# Exploring a minibinder interface, side chain by side chain

The starting design is a 63-residue minibinder that lays a strand alongside a strand of its target, a large polyvalent protein-associated domain-containing protein from Bacillota.

Target sequence: MNNQNETAQLRFLEETAIRLRQNGFTVEPIEDHHLPVCWEKGRLCRVSGKGSVLYRQENVDSIRAQDALQTVIDTAKMTSEYMAILETAPRLKASGLDGDYRILADFGDAVLAGHPTEHGVQFVTWEWDYDREGVHHGHYFQDDYDAAKRDFTVRGGLVQKGALFEPEQLAEIYRALAFVREQDETLSCGRDQELAELMEQVDGLLPADAPRQRDAPEQSGMTMK

Starting binder: MRLLKFLKEFNVGDYQFRLVRDPDDPDKYLVVYRPGDEIHVIIVDDDDEEEVKAALEALLKEA

Computed backbone of the complex, before any changes:
């Protein structure tokens, strides 16, 4: 058995525990490379050191428990991504920069850094100096990896800022598309299908609990129907 | 997980797996299977059956 692999799994589970506590879950001590997760007054699931989530059907019977389970899955997914990068990330060496910052991504003039702390990894984006010996104009995201990642892609020139929408904007686009499909009686089948496909794409970018207004609302972290 | 619409069912070894879309991430998928009393959810990056099967075979080879 590879000791480095097991050690990386434990670091991942420790970070996941920190993130889950911040999201209102209770966690129990790691056992056999699994993190037990409790929600409200009982066991919800456990997270494996390899990033999978394991649950008993009887513990996830309600819509609210399914939404909680999806939050655990989302947390494990996000944490697995940046912790895997961190395992081999080089130290960000920059003039005047104190602390243990690790380079998670580097493109163009932008760098995405992770800073391991006892309260979890903290994320920052910087702009390289023209000689790449220093960084400046830091944007600080605390524990918000997704926001830091998005900011990095814009600062690095990989994506135009206008091509990225916030969840509220996506929900508004979704509702506008639904309105057109309901109200425009002149839509051809082909045009209606194009709008339906666009709505599916937008829907896939929204959190499961985001309001969509086309259907009778039932929050659906593990959405079906 | 009756709230998730699965895309495909397939077998790896003795287990049947269900591929589902991650409702919170359009670039990710979930693979769900039940080897015993617990349901296992695995996050994967691709919906291509052959690539997912290869990843599952690797994961099932415990280190």
């Amino acid at each position: 058995m590879n000791n480095q692999n097991e050690t990386a799994q434990l670091r991942f589970l420790e970070e996941t525990a920190i993130r889950l506590r911040q999201n209102g879950f209770t966690v129990e001590p790691i056992e056999d490379h699994h993190l037990p997760v409790c929600w409200e007054k009982g066991r919800l699931c456990r997270v494996s050191g390899k990033g999978s989530v394991l649950y008993r059907q009887e513990n996830v019977d309600s819509i609210r428990a399914q939404d909680a389970l999806q939050t655990v899955i989302d947390t494990a997914k996000m944490t697995s991504e940046y912790m895997a990068i961190l395992e081999t990330a080089p130290r960000l060496k920059a003039s005047g920069l104190d602390g243990d910052y690790r380079i998670l991504a580097d493109f163009g003039d932008a760098v995405l850094a992770g800073h391991p702390t006892e309260h979890g990894v903290q994320f920052v984006t910087w702009e390289w100096d023209y000689d790449r010996e220093g960084v400046h104009h830091g944007h600080y995201f605390q524990d918000d990896y997704d926001a830091a990642k998005r900011d990095f892609t814009v600062r690095g020139g990989l994506v135009q800022k206008g091509a990225l929408f916030e969840p509220e904007q996506l929900a508004e686009i979704y509702r506008a598309l639904a309105f057109v499909r309901e109200q425009d009686e002149t839509l051809s089948c082909g045009r209606d299908q194009e709008l339906a496909e666009l709505m599916e794409q937008v829907d896939g970018l929204l959190p499961a609990d985001a309001p969509r207004q086309r259907d009778a609302p039932e929050q659906s972290g593990m959405t079906m129907k | 997980m009756r709230l998730l619409k699965f895309l495909k069912e397939f077998n790896v070894g003795d287990y049947q797996f269900r591929l589902v879309r991650d409702p919170d991430d359009p670039d990710k998928y979930l693979v769900v299977y039940r080897p015993g009393d617990e349901i296992h959810v695995i996050i994967v990056d691709d919906d291509d059956e052959e690539e997912v099967k290869a990843a599952l075979e690797a994961l099932l080879k415990e280190a």

Every structure and binding effect described here is computed, not measured.

In the binder's fourth strand, Ile39 and Val41 form backbone hydrogen bonds with target Tyr55 and Val53, while Val41 and Ile43 rest against Ile73 on a target helix. Binder Asp37, Glu38 and Glu62 make salt bridges with target Arg56, Arg46 and Lys50, respectively. Binder Asp22 and Asp24 sit near the like-charged target Asp74.

Each trial makes replacements in the template, meaning the best binder so far.

## 1. What does Leu4Tyr + Glu38Asp do?

Predicted affinity is far lower, and no reliable pose emerges. Binder Leu4, in the first strand, has no steady target contact, but the loop residue Glu38 pairs with target Arg46 and lies against Leu54, Tyr55 and Arg56. Aspartate keeps the charge with less reach, which may matter, though Tyr4 could also be responsible.

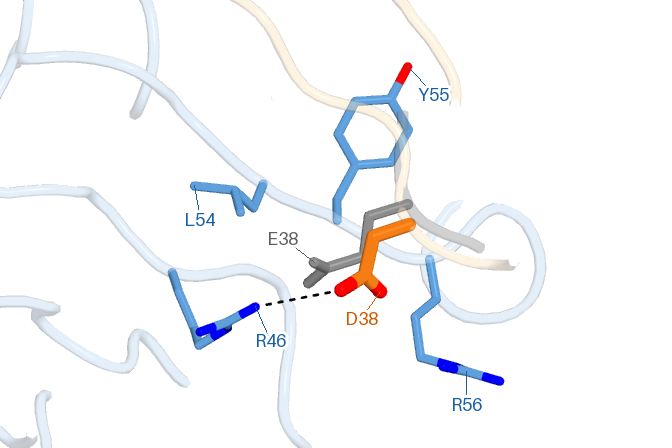
Glu38Asp near target Arg46, Leu54, Tyr55 and Arg56, with the old side chain gray, the new one orange and target residues blue. In every panel, a dashed line is a polar contact in that particular model; only those that persist from model to model count as bonds in the text.

## 2. How does Leu4Phe + Leu30Tyr fare?

This variant is predicted to bind much more tightly and becomes the template. In the binder's third strand, Leu30 only grazed target Ile73. Tyr30 packs against it and hydrogen-bonds to target Gln70, while Phe4 also reaches Ile73. The pose shifts, and binder Lys28 gains a salt bridge with target Asp74. The rings plausibly cover this hydrophobic spot better, though their contributions cannot be separated.

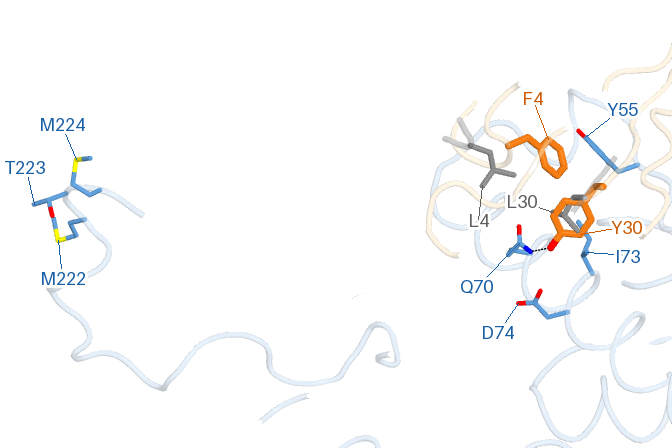
Leu30Tyr and Leu4Phe with target Tyr55, Gln70, Ile73 and Asp74.

## 3. What comes of Met1Leu + Pro35Arg?

The pair ranks worse. At the binder's tip, Leu1 settles against target Tyr55 and Gln66, where methionine only brushed Gln66. Loop position 35 makes no steady contact either way, and binder Asp37 gains packing with target Arg56. These contacts do not explain the decline.

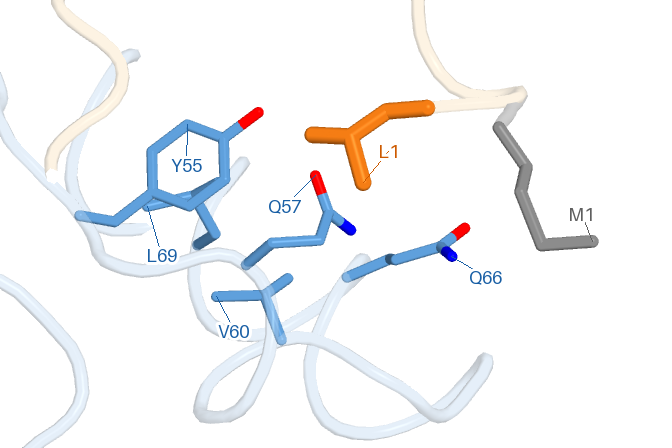
Met1Leu beside target Tyr55, Gln66 and Leu69.

## 4. What happens with Val41Leu + Ile43Pro?

The calculation disfavors it. Binder Leu41 keeps the backbone bond to target Val53 but loses touch with Tyr55. Position 43 trades target Lys77 for Gly51, and binder Tyr30 loses its hydrogen bond to target Gln70. Valine and isoleucine suit strands better than leucine and especially proline, so the pairing strand may be distorted.

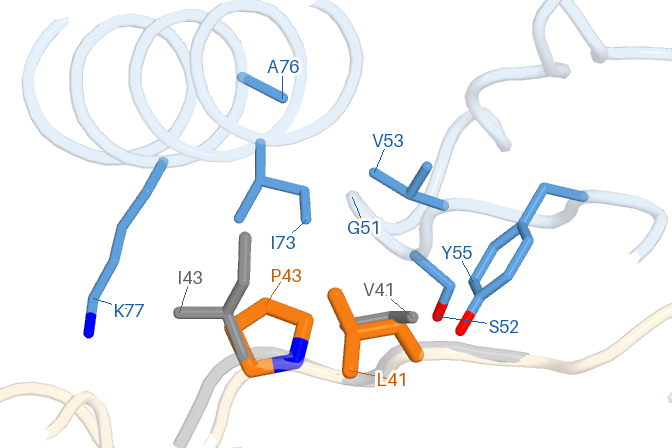
Val41Leu and Ile43Pro among target Gly51, Val53, Tyr55, Ile73 and Lys77.

## 5. Where does Glu38Leu + Ile39Ala lead?

It underperforms badly in silico, with no dependable pose. Leucine cannot make binder Glu38's salt bridge to target Arg46, and alanine offers little of the bulk that Ile39 lays against target Tyr55 and Gln57. Either loss could unsettle this end of the strand pairing.

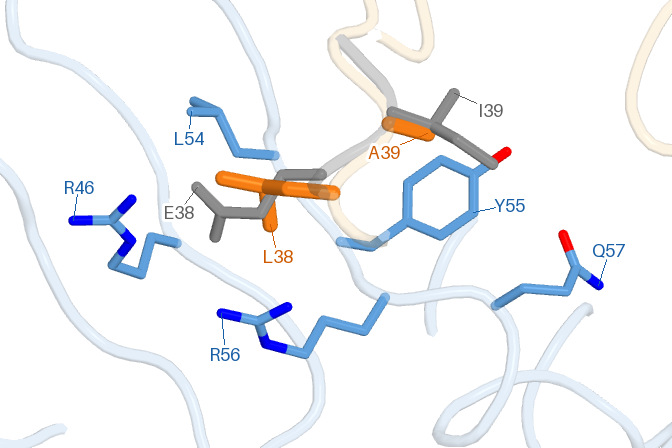
Glu38Leu and Ile39Ala near target Arg46, Leu54, Tyr55, Arg56 and Gln57.

## 6. What about Phe4Tyr + Val41Glu?

The variant ranks far worse and cannot be placed with confidence. Binder Val41 nestles among target Val53, Tyr55 and Ile73, probably a costly place to bury a charge. However, Tyr4 adds a hydroxyl to a ring that contacts Ile73 and also featured in trial 1's decline, so it remains a suspect.

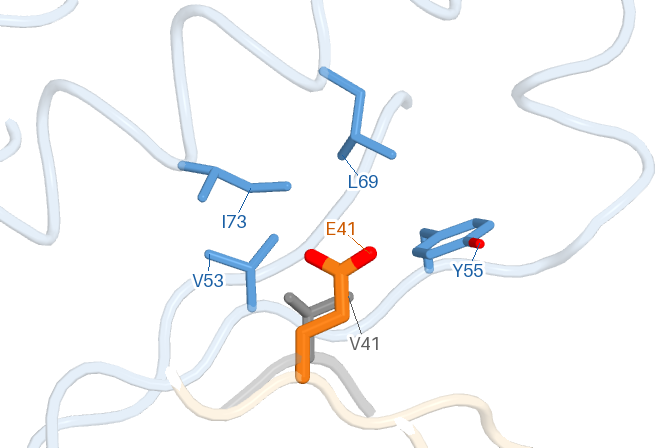
Val41Glu, laid onto the earlier design's pose, with target Val53, Tyr55, Leu69 and Ile73.

## 7. What is the effect of Ile43Tyr + Leu59Phe?

Predicted affinity is about the same, and the template stays. Binder Tyr43 leans on target Lys77 as isoleucine did. In the binder's helix, Phe59 makes new contact with target Lys50 and Ser52, including a backbone hydrogen bond to Lys50. Binder Tyr30's bond to target Gln70 disappears, perhaps offsetting that gain.

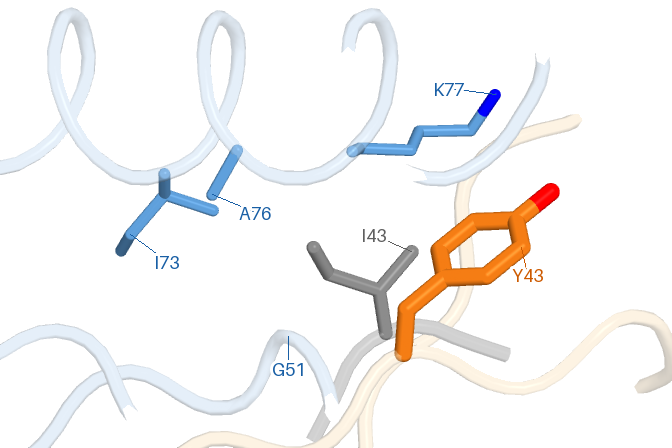
Ile43Tyr near target Gly51, Ile73, Ala76 and Lys77.

## 8. How does Met1Ile + Glu38Gly compare?

It is predicted to bind much more weakly, and its pose is uncertain. Binder Met1 hardly touches the target, whereas glycine strips away Glu38's packing and its salt bridge to target Arg46. All the Glu38 replacements accompany steep declines, suggesting that both length and charge matter, although none is tested alone.

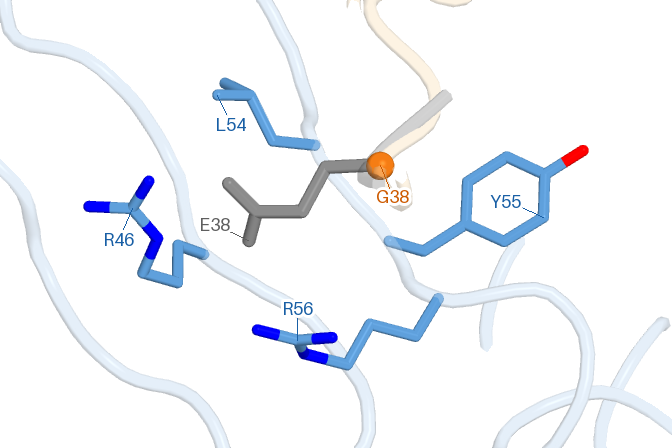
Glu38Gly, laid onto the earlier design's pose, beside target Arg46, Leu54, Tyr55 and Arg56.

## 9. What follows from Lys28Arg + Tyr30Trp?

The calculation strongly disfavors this pair. Binder Arg28 lies against target Lys77 instead of pairing with Asp74, and Trp30 touches target Gln70 and Ile73 without tyrosine's hydrogen bond. Binder Phe4 leaves Ile73, and Glu62 loses its bridge to target Lys50. Binder Asp22 gains a bridge to Lys77, but Asp24 approaches the like-charged Asp74. The larger side chains may nudge the whole interface out of alignment.

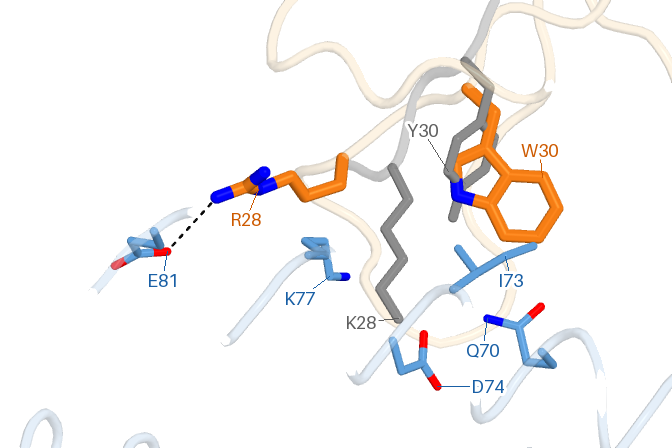
Tyr30Trp and Lys28Arg facing target Gln70, Ile73, Asp74 and Lys77.

## 10. What does Tyr30Lys + Ile39Gln do?

It ranks much worse, and no convincing pose is found. The binder loses its ring against target Ile73 and its branched hydrocarbon against target Tyr55. Polar substitutes probably suit these surfaces poorly, though the blame cannot be divided.

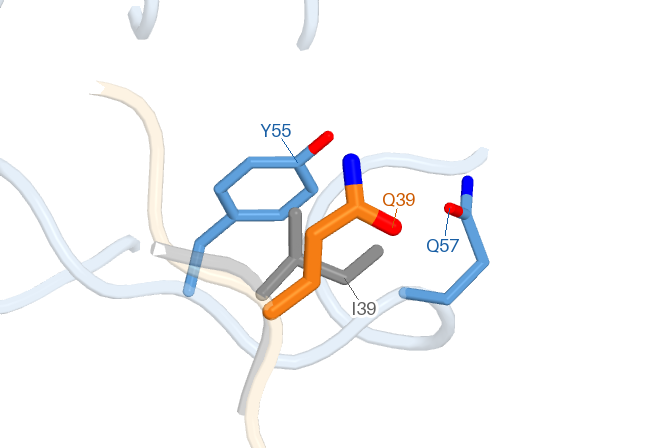
Ile39Gln, laid onto the earlier design's pose, by target Tyr55 and Gln57.

## 11. How does Pro23Lys + Asp24Arg fare?

Predicted affinity is higher, making this the new template. These binder loop positions previously had little target contact. Arg24 now forms a salt bridge with target Asp74 and rests on Glu200 and Gly204, while Lys23 skims Glu197, Glu200 and Gln201. Positive charge likely complements this acidic patch, though neither replacement is isolated.

Elsewhere, binder Met1 packs against target Gln66 and Leu69, Leu3 moves from Gln66 to Gln70, and Phe4 loosens its contact with Ile73.

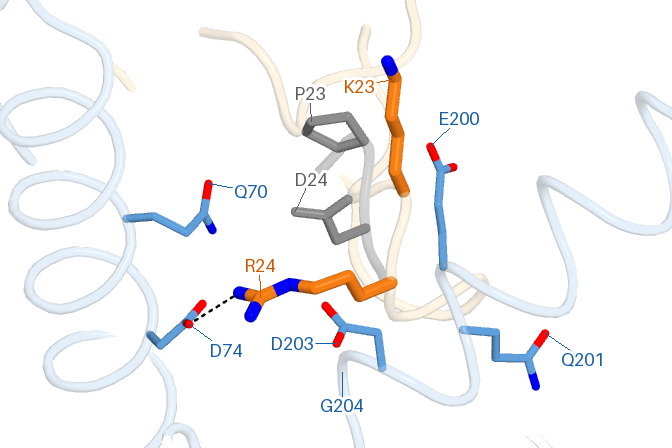
Asp24Arg and Pro23Lys near target Asp74, Glu200, Gln201 and Gly204.

## 12. What happens with Arg24Trp + Tyr30Phe?

The variant underperforms heavily in silico. Binder Trp24 contacts target Gly204 and Leu205 but cannot pair with Asp74. Phe30 still covers target Ile73 and adds Lys77. Binder Lys23 gains a bridge to target Asp203, yet Arg2 loses its bonds to Gln66 and Asp67, and Met1 leaves Leu69. Since Tyr30 has no steady hydrogen bond in this template, the lost charge seems a likelier cause than the lost hydroxyl.

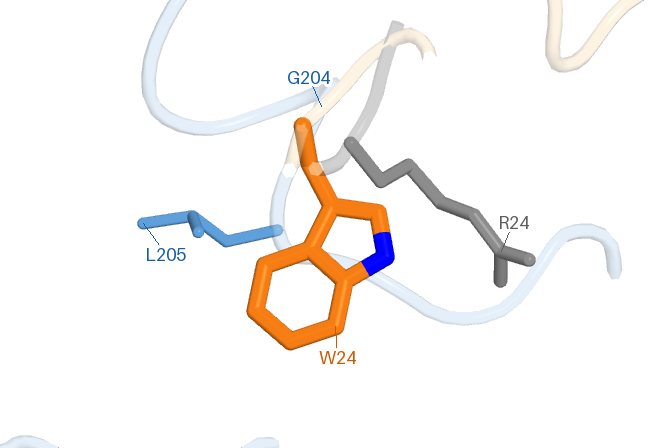
Arg24Trp by target Gly204 and Leu205, with the old binder laid onto the new pose.

## 13. What comes of Phe4Gln + Tyr30Pro?

Binding is predicted to be far weaker, with no trustworthy pose. Both binder rings near target Ile73 are gone, although Phe4 only brushes it in this template. Proline also lacks a backbone amide hydrogen and may disrupt the binder's own sheet.

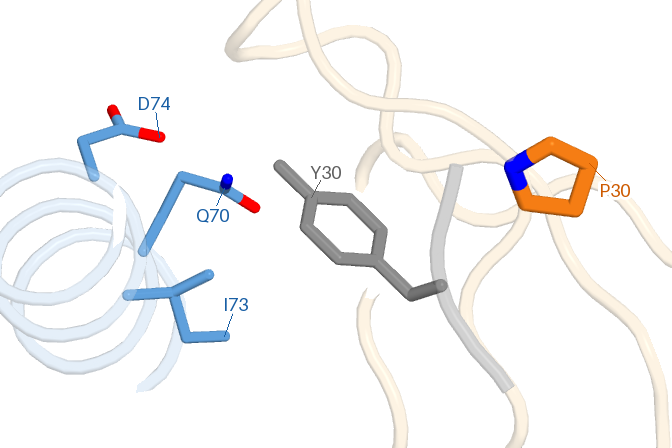
Tyr30Pro, laid onto the earlier design's pose, near target Gln70, Ile73 and Asp74.

## 14. What about Arg2Lys + Ile39Phe?

This one ranks worse. Binder Lys2 only grazes target Gln66, giving up arginine's backbone hydrogen bond there and its salt bridge with Asp67. Phe39 keeps its contacts with target Tyr55 but loses Gln57, and binder Arg24 slips off target Gly204. Added packing from binder Leu3 and Phe4 apparently does not compensate.

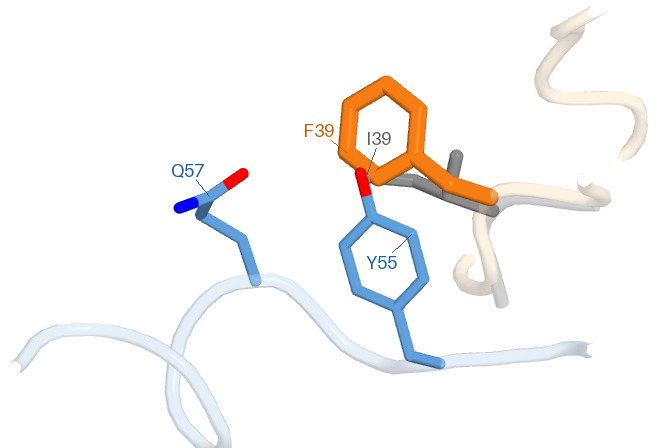
Ile39Phe against target Tyr55 and Gln57.

## 15. Where does Ile39Gln + Glu62Lys lead?

Predicted affinity is much lower. Binder Gln39 retains its backbone bond and packing with target Tyr55 but loses Gln57. On the binder's helix, Lys62 turns a salt bridge with target Lys50 into a meeting of like charges, which probably hurts. Binder Arg2 also loses its bond to target Gln66, while Lys5 gains a bridge to Glu200 and Leu3 gains packing. Gln39 appeared in trial 10's decline too, so it may share the blame.

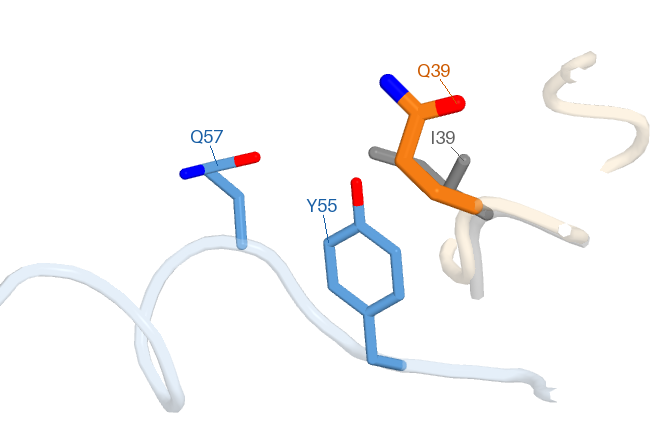
Ile39Gln beside target Tyr55 and Gln57.

## The final design and what the target wants

The best design comes from trial 11 and carries Leu4Phe + Pro23Lys + Asp24Arg + Leu30Tyr. It ranks far better than the start, with a confidently predicted interface.

Final binder: MRLFKFLKEFNVGDYQFRLVRDKRDPDKYYVVYRPGDEIHVIIVDDDDEEEVKAALEALLKEA

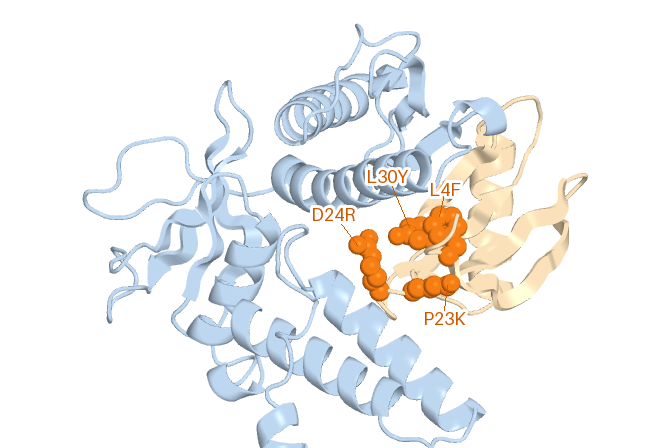
The final complex, with the target pale blue, the binder pale orange and side chains that differ from the start as orange spheres.

Because replacements came in pairs, preferences at single positions are inferences. The predictions favor a binder strand paired with target Val53 and Tyr55, with branched hydrophobic side chains at binder positions 39 and 41. Position 43 appears to accept isoleucine or tyrosine. Near target Ile73, the favored combination is tyrosine at binder position 30 with phenylalanine at 4.

Around that core, the predictions favor complementary charges: binder Glu38 for target Arg46, Asp37 for Arg56, Glu62 for Lys50, Arg2 for Asp67, and Arg24 and Lys28 for Asp74. They argue against shortening or neutralizing Glu38, putting polar side chains at 39 or 41, placing proline in the contacting strands, and pointing a positive charge at target Lys50.